The target was ribosome-binding factor A from Chloroflexota: MDDRRIKKINDLLQEELGWLITTELKDPRLSLLLTVTKVISNKDLKSAKIMVSVMGSPEEQQNAIKALNDASGYIHNELKSKIRLRYLPYLKFLLDDSIDNLINLPNTAD

The starting design was a 91-residue minibinder: NVKKFKKESGDYLMKELKKALKYLEELYKEGVEGLAEIIVDKFIELTIKLRKKIEEIAKKYGVSDRAYRRMFLRAKAIAQKDFTKAYEKAQ

Modelled complex:
């Protein structure tokens, strides 16, 4: 799959995930304190890393990322109903604790 | 049209964001205890206001639901960046 199509998919995922997290998670301290900052899909579209900025203490940030990953199957199913992709990548949520790029992710960085 | 929607929504964001950040700066200077939690609560409050107001402006100009969603998510991200800086300063 070429880079241009991957970028389109990443942009679509960012938009749809951002909206889904903001509107469909029931806890406003979880849903409103999160922003999807970047989506990085593998070229084979089997998996995608979802970078998430979380306002809160380091413990609250870790708890939010854990909650998102625990719900990743649910989120994936909800996305399938909203996005017309033949194959939807499985989602791995990672903390974005920097204004810059992805470089400063703690312990969960690839 | 979309240009008017984006301008009015952006103007509202900048007005409310400046007001909120000025209030938080005053609390920081006074050494208010528990400021980090106040910052979080104020961000949640602002985000709820942004969602309601941007939706209202979207209806006023007849823009698509997707244009509304994108503008709200962008406004929230802009506000979250500034509030995160304030939160880290208050730690």
């Amino acid at each position: 799959m070429d880079d241009r199509r991957i970028k389109k998919i990443n942009d679509l995922l960012q938009e749809e995930l951002g909206w889904l997290i903001t509107t469909e998670l029931k806890d406003p301290r979880l849903s409103l304190l999160l922003t999807v900052t970047k989506v990085i899909s593998n070229k084979d579209l089997k998996s995608a890393k979802i970078m998430v900025s979380v306002m809160g203490s380091p413990e609250e940030q870790q708890n939010a990322i854990k909650a998102l990953n625990d719900a990743s199957g649910y989120i994936h199913n909800e996305l399938k109903s909203k996005i017309r992709l033949r194959y939807l990548p499985y989602l791995k949520f990672l903390l974005d604790d920097s204004i810059d790029n992805l470089i400063n992710l703690p312990n969960t960085a690839d | 049209n979309v240009k008017k929607f984006k301008k009015e929504s952006g103007d509202y964001l900048m007005k409310e964001l400046k007001k909120a950040l000025k209030y938080l700066e005053e609390l920081y200077k006074e050494g208010v205890e528990g400021l980090a939690e106040i910052i979080v609560d104020k961000f949640i409050e602002l985000t709820i206001k942004l969602r309601k107001k941007i939706e209202e402006i979207a209806k006023k100009y007849g823009v698509s639901d997707r244009a509304y969603r994108r503008m709200f998510l962008r406004a929230k991200a802009i506000a979250q960046k500034d509030f995160t800086k304030a939160y880290e300063k208050a730690q």

The binder met the target with its second and third helices. Helix 2 lay against target Arg29, Leu32, Leu33 and Met55. Helix 3 ran from the target helix bearing Glu15 and Trp19, across the strand residues Leu34, Thr35 and Ser53, to the loops around Gly56 and Ile99.

None of these binders was made or assayed; structures and binding effects alike were computed. Each mutant was compared with the parent, meaning the best design up to that point.

## Mutant 1: Y87H

Binder Tyr87, near the end of helix 3, rested on target Gly56 and hydrogen-bonded to the Ser57 backbone. Should Y87H be made, the prediction ran, recognition of the target would continue essentially unaltered. Histidine stayed on Gly56 without the hydrogen bond, which suggested that the bond contributed little. The parent was kept.

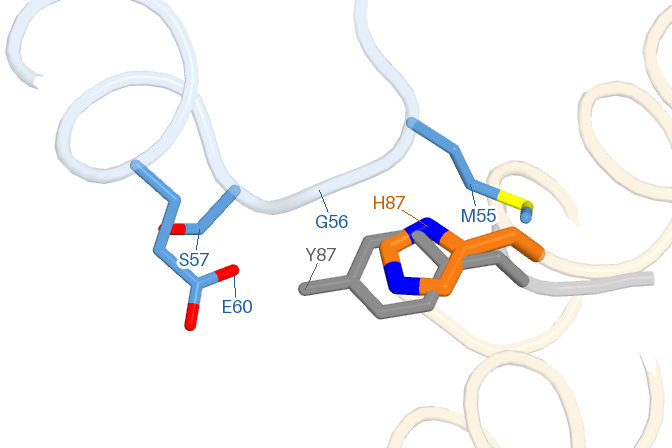
Y87H, with the old side chain in gray, the new one in orange, and target Met55, Gly56, Ser57 and Glu60 in blue. Dashes in these pictures mark polar contacts in a single prediction; the text follows the consensus of the predictions, so the two can differ.

## Mutant 2: E37G/R51K/L73E/K81Q

In the parent, Glu37 formed a salt bridge with target Arg29, Arg51 grazed target Trp19 and Thr23, Leu73 covered target Gly18 and Trp19, and Lys81 leaned on target Ile99. The combination was predicted to be unfavorable for binding and was dropped. Gly37 lost the bridge, and Glu73 put a charge against Trp19, although it hydrogen-bonded to target Thr22. Either cost might have outweighed the wider reach of Gln81 to target Leu102 and Ile103.

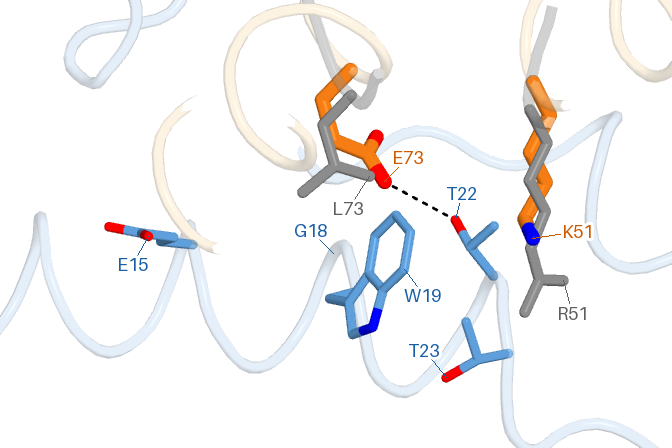
L73E and R51K beside target Glu15, Gly18, Trp19, Thr22 and Thr23.

## Mutant 3: A77V

Binder Ala77 only brushed target Thr35. From what the model said, A77V likely diminished binding, so alanine stayed. Valine reached target Leu102 and Leu105, but the neighboring binder Lys76 exchanged its hydrogen bond to Thr35 for one to the target Ser31 backbone. The branched side chain may have shifted the seating of the helix.

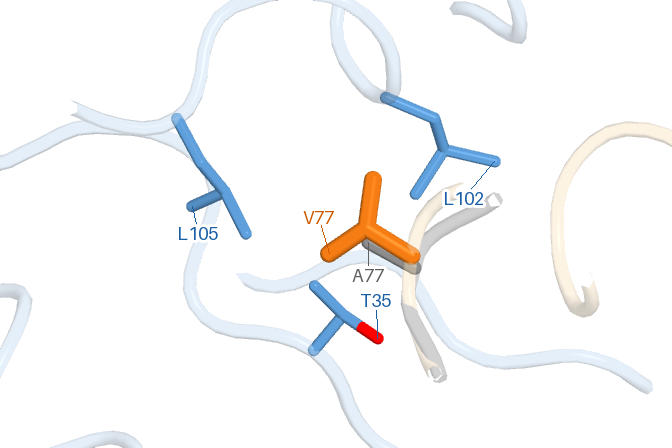
A77V with target Thr35, Leu102 and Leu105.

## Mutant 4: K85Q

Binder Lys85 lay against target Ile99. Predicted binding with K85Q held, and the parent stood. Glutamine made the same contact, which presumably depended on the methylene groups common to both side chains.

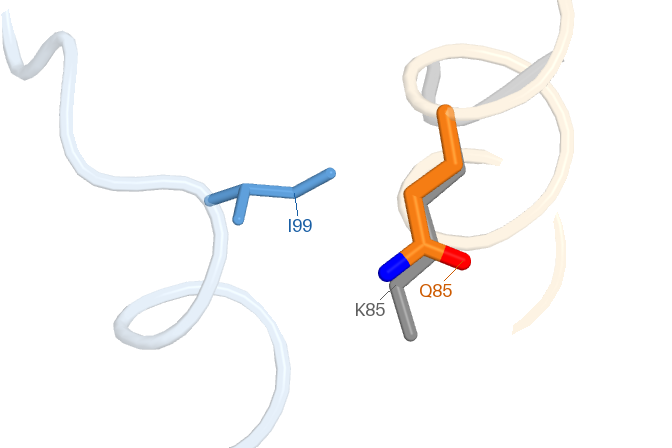
K85Q next to target Ile99.

## Mutant 5: Y87W

This substitution enlarged binder Tyr87, the ring on target Gly56 and Ser57. The model's guess was that Y87W left binding about unchanged. The indole covered both residues without the backbone hydrogen bond, and binder Lys81 gained a salt bridge to target Asp100. These differences apparently amounted to little, and tyrosine remained.

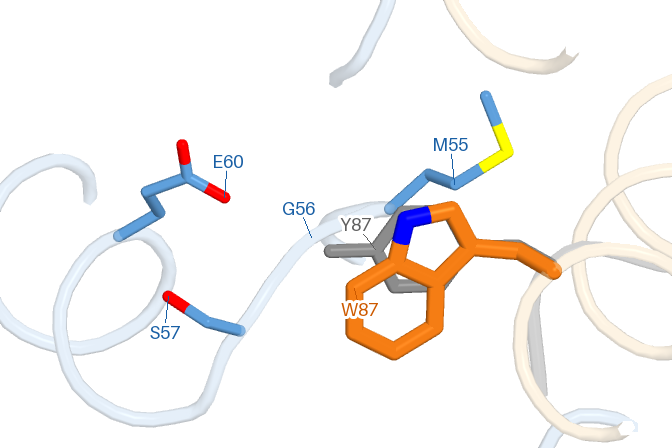
Y87W against target Met55, Gly56, Ser57 and Glu60.

## Mutant 6: V40Y/I44V/K76I/K85W

The binder was changed at Val40, which touched target Leu33; Ile44, on target Arg29 and Leu33; Lys85, on target Ile99; and Lys76, which hydrogen-bonded to target Thr35 and the backbone of Leu32 and Leu34. What followed for predicted binding was severe impairment, and the mutant was discarded.

Ile76 made none of the lysine's bonds, Val44 scarcely reached the target, and helix 2 lost its salt bridges to Arg29. Tyr40 and Trp85 stayed in contact. Loss of polar anchoring was a plausible cause, though no single substitution could be blamed.

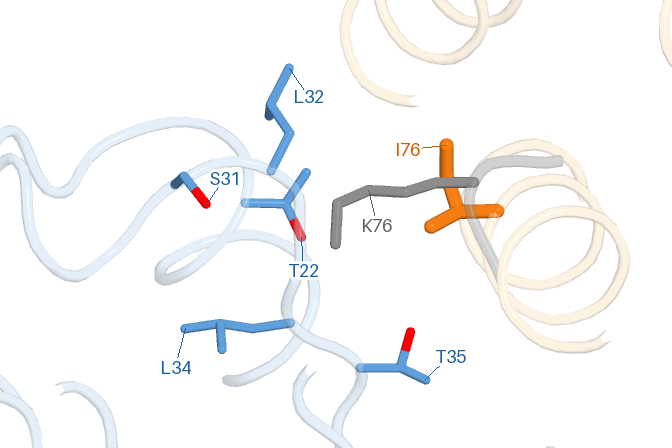
K76I among target Thr22, Ser31, Leu32, Leu34 and Thr35.

## Mutant 7: R51Y

Binder Arg51 sat just within reach of target Trp19 and Thr23. With tyrosine put in its place, recognition was expected to continue much as before. The new ring did settle against Trp19, but helix 3 already covered that tryptophan, perhaps leaving little to gain. The substitution was not retained.

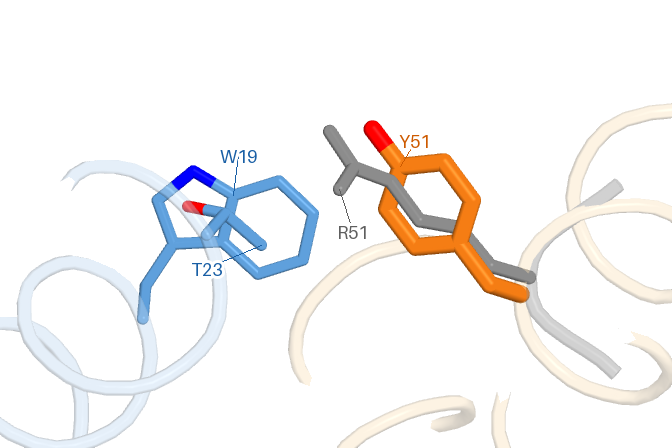
R51Y near target Trp19 and Thr23.

## Mutant 8: L73W

Binder Leu73 fitted over target Gly18 and Trp19. L73W was computed to be unfavorable for binding and was set aside. The indole kept Gly18 but left Trp19 for target Thr35 and Leu105, while binder Lys81 came off target Ile99. The space over the glycine probably suited a leucine better than a large, rigid ring.

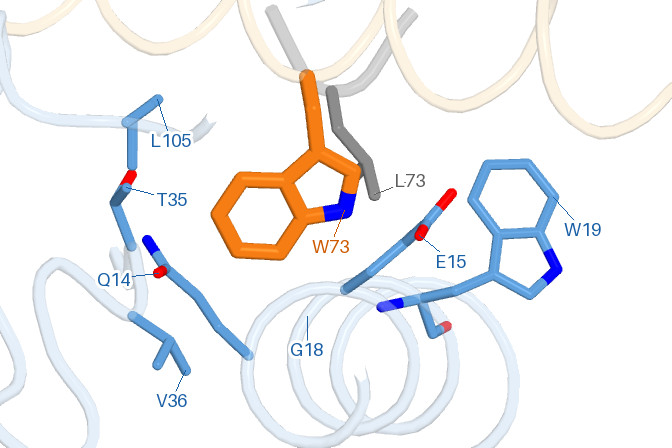
L73W with nearby target residues including Gly18, Trp19, Thr35 and Leu105.

## Mutant 9: Y87L

Here an aliphatic side chain replaced binder Tyr87 at target Gly56 and Ser57. According to the model, Y87L likely had no real effect on binding, and the parent carried on. Leucine lay on target Met55 and Gly56, so neither the ring nor its hydrogen bond seemed necessary.

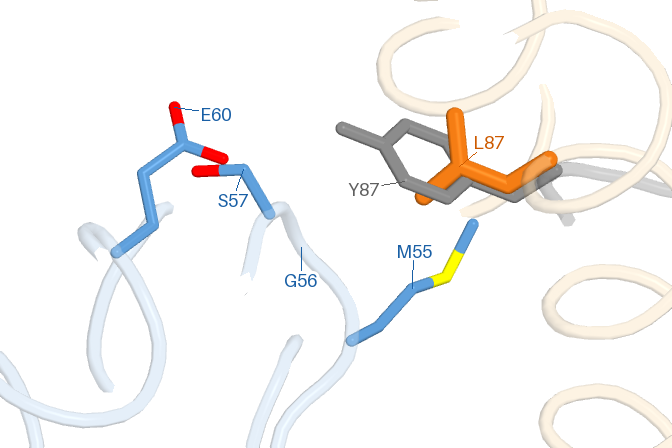
Y87L alongside target Met55, Gly56, Ser57 and Glu60.

## Mutant 10: F72Y

Binder Phe72 pressed on target Trp19 and Thr22. Modelled binding with F72Y held roughly level, and phenylalanine was kept. Tyrosine lost Thr22, and binder Thr47 slipped off target Leu32, but preserving the aromatic contact with Trp19 may have been enough.

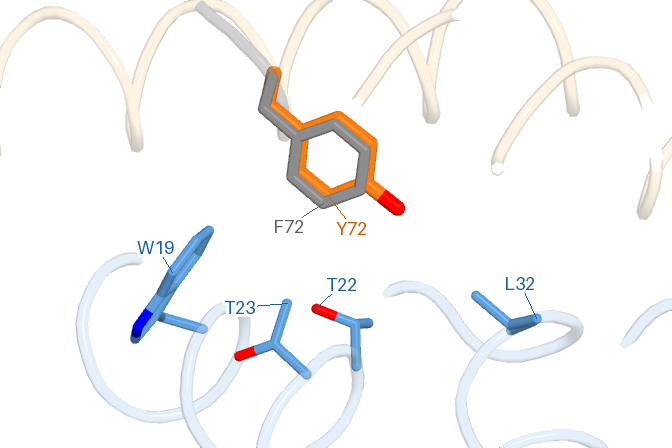
F72Y with target Trp19, Thr22, Thr23 and Leu32.

## Mutant 11: K76E/A77D/Q80G/Y87W

Binder Lys76 and Gln80 hydrogen-bonded to the target stretch from Leu32 to Thr35, and Gln80 also to the target Ser53 backbone. Binder Ala77 skimmed Thr35, and Tyr87 met target Gly56 and Ser57. The computed estimate was that these substitutions greatly weakened binding, and they were rejected.

The complex could not be modelled reliably, leaving no new contacts to read. Carboxylates facing backbone carbonyls, or a glycine within the helix, could have been responsible; Y87W alone had been tolerated.

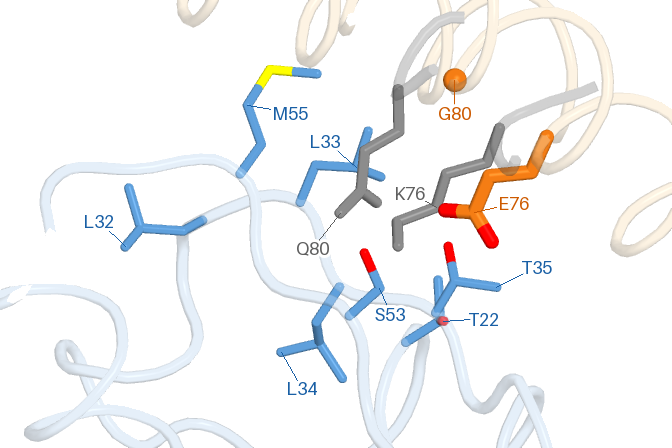
K76E and Q80G with target residues including Leu32, Leu33, Leu34, Thr35 and Ser53.

## Mutant 12: Q80M

The binder was changed only at Gln80, the hydrogen-bonding partner of target Thr35 and the Leu33 and Ser53 backbone. No net effect on predicted binding followed, so the parent stayed. Methionine nestled among target Leu33, Ser53, Val54, Met55 and Leu102, and this packing seemingly made up for the lost bonds.

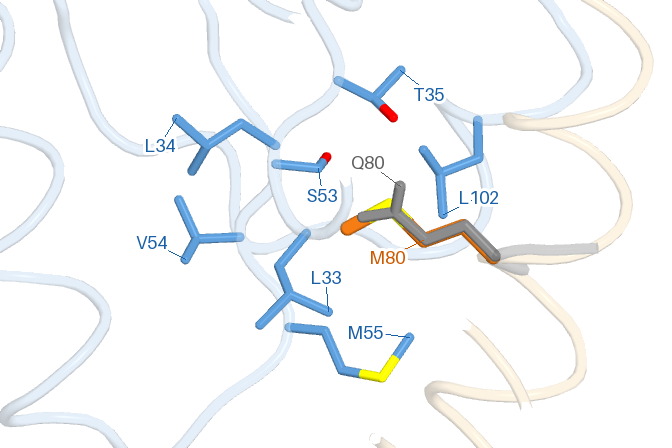
Q80M amid target Leu33, Leu34, Thr35, Ser53, Val54, Met55 and Leu102.

## Mutant 13: K81F

Binder Lys81 rested against target Ile99. Should it become phenylalanine, the calculation indicated, recognition would improve. The ring kept Ile99 and added target Leu102 and Ile103, probably because an uncharged, nonpolar surface better matched that hydrophobic cluster. This mutant became the parent.

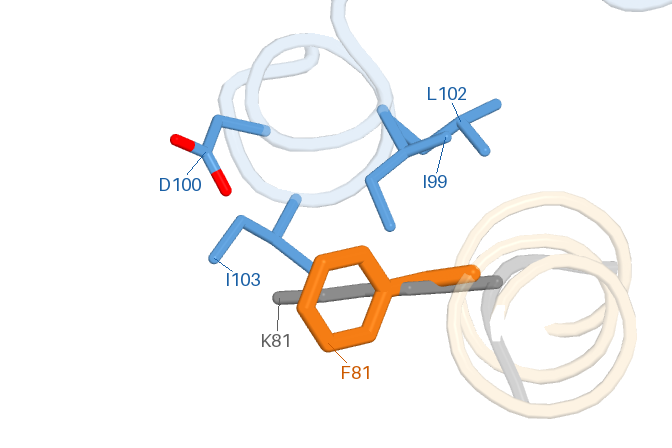
K81F facing target Ile99, Asp100, Leu102 and Ile103.

## Mutant 14: K6R/L73M/R74N/K76I

Binder Lys6 and Arg74 made only glancing contact with the target's C-terminal segment. Leu73 sat on target Gly18 and Trp19, and Lys76 bonded to the target backbone around Leu34. The set was predicted to be strongly unfavorable for binding and went no further. No trustworthy bound arrangement emerged to explain why. Suspicion fell on the removal of Lys76, shared with mutants 6 and 11, although that residue was never changed alone.

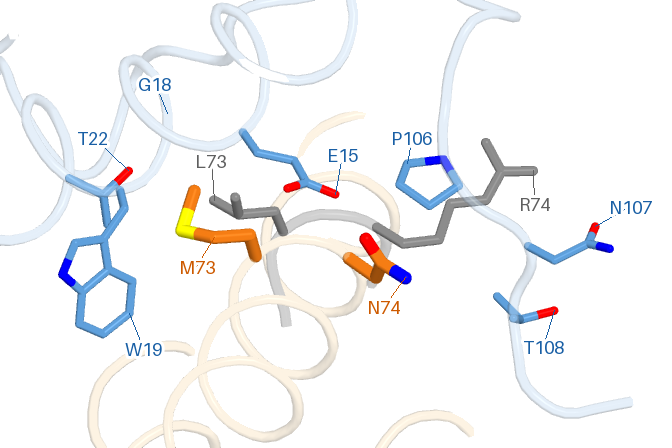
R74N and L73M with target residues including Glu15, Gly18, Trp19 and Thr108.

## Mutant 15: F43L

On helix 2, binder Phe43 contacted target Leu33 and Met55. By the model's account, F43L likely enhanced binding, and it joined K81F in the parent. Leucine kept both partners, binder Ile44 gained target Pro28, and Lys76 bonded to target Thr22 while releasing Thr35 and the Leu32 backbone. The smaller residue may have let the helices settle better, since its own contacts did not explain the gain.

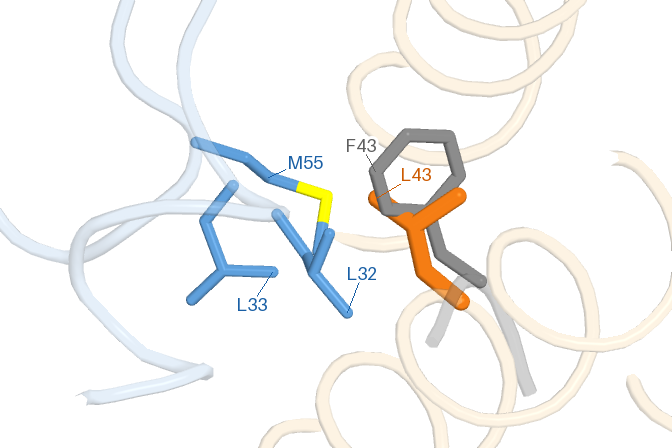
F43L against target Leu32, Leu33 and Met55.

## Mutant 16: V40K/R51K/Q80H/T84L

In this parent, Val40 touched target Leu33 and Met55, Arg51 touched target Thr23, and Thr84 lay on target Met55 and Ile99. Gln80 still bonded to target Thr35 and the Leu33 and Ser53 backbone. Predicted binding with these substitutions improved, and all were carried forward.

Lys40 preserved the valine's contacts and formed a salt bridge with target Glu60, despite lying near the like charge of target Arg29. His80 both packed against and hydrogen-bonded to Thr35 and Ser53. Leu84 offered a greasier surface to the threonine's partners, while Lys51 hardly engaged. Any of the first three could have helped, but their effects were not separated.

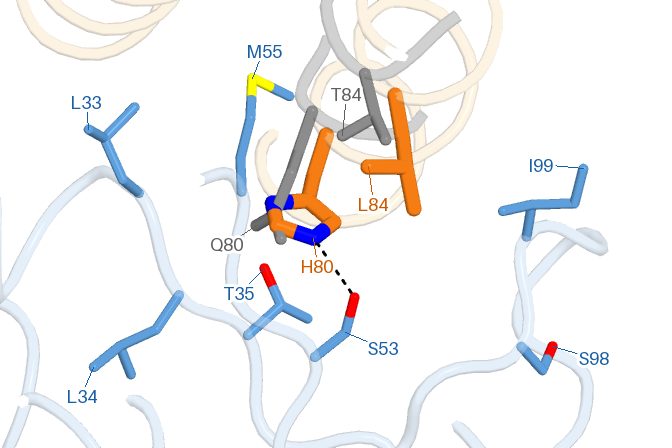
Q80H and T84L with target residues including Thr35, Ser53, Met55 and Ile99.

## Mutant 17: I39A/L43I/A77G/F81V

Binder Ile39 grazed target Met55, Leu43 sat on target Leu33 and Met55, and Ala77 now met target Leu105. Phe81 spread across target Thr37, Ser53 and Asp100 to Leu102. The model's guess was that the combination weakened binding, so the parent was retained.

Ile43 kept its partners, but Gly77 nearly lost Leu105, and Val81 reached only target Leu102 and Ile103. Salt bridges from binder Asp41 to target Arg29 and from binder Arg70 to target Asp110 also disappeared. Trimming several side chains together probably loosened the fit.

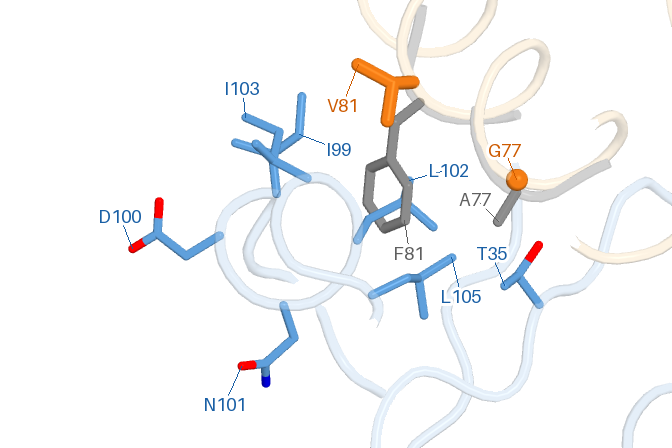
F81V and A77G with target residues including Asp100, Leu102, Ile103 and Leu105.

## The resulting design

The best design was mutant 16, which carried V40K/F43L/R51K/Q80H/K81F/T84L and was predicted to bind far better than the start, with a confidently modelled interface.

Its sequence was: NVKKFKKESGDYLMKELKKALKYLEELYKEGVEGLAEIIKDKLIELTIKLKKKIEEIAKKYGVSDRAYRRMFLRAKAIAHFDFLKAYEKAQ

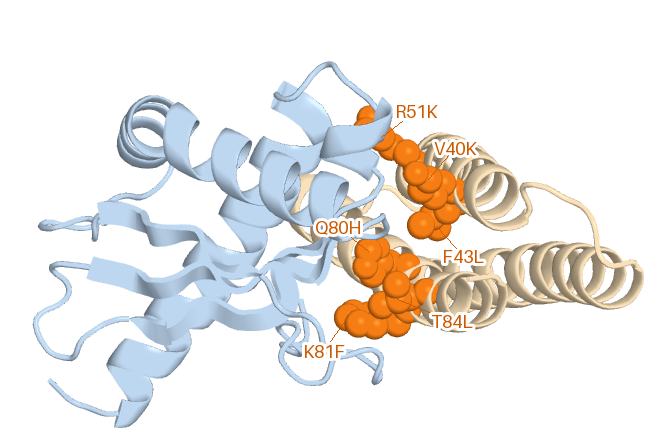
The whole final complex, with the target in pale blue, the binder in pale orange, and side chains that differ from the start as orange spheres.

On binder helix 2, the predictions favored aliphatic residues at 43, 44 and 48 against the target's Leu32, Leu33 and Met55 patch, with leucine preferred to phenylalanine at 43. Beside them, the best design paired acids at 37 and 41 with target Arg29, and Lys40 with target Glu60.

On helix 3, they favored an aromatic residue at 72 and leucine at 73 over target Trp19, lysine at 76 to bond with the target backbone, alanine at 77, and phenylalanine at 81 near target Leu102. Position 80 accepted either hydrogen bonding or nonpolar packing, and leucine at 84 belonged to an improved combination. Positions 51, 85 and 87 were indifferent to the single substitutions tried.

The predictions argued most directly against added bulk at 73 and 77. On the less certain evidence of combined substitutions, they also argued against replacing Lys76, putting acids along the middle of helix 3's contact face, shrinking Phe81, or giving up the salt bridges to target Arg29.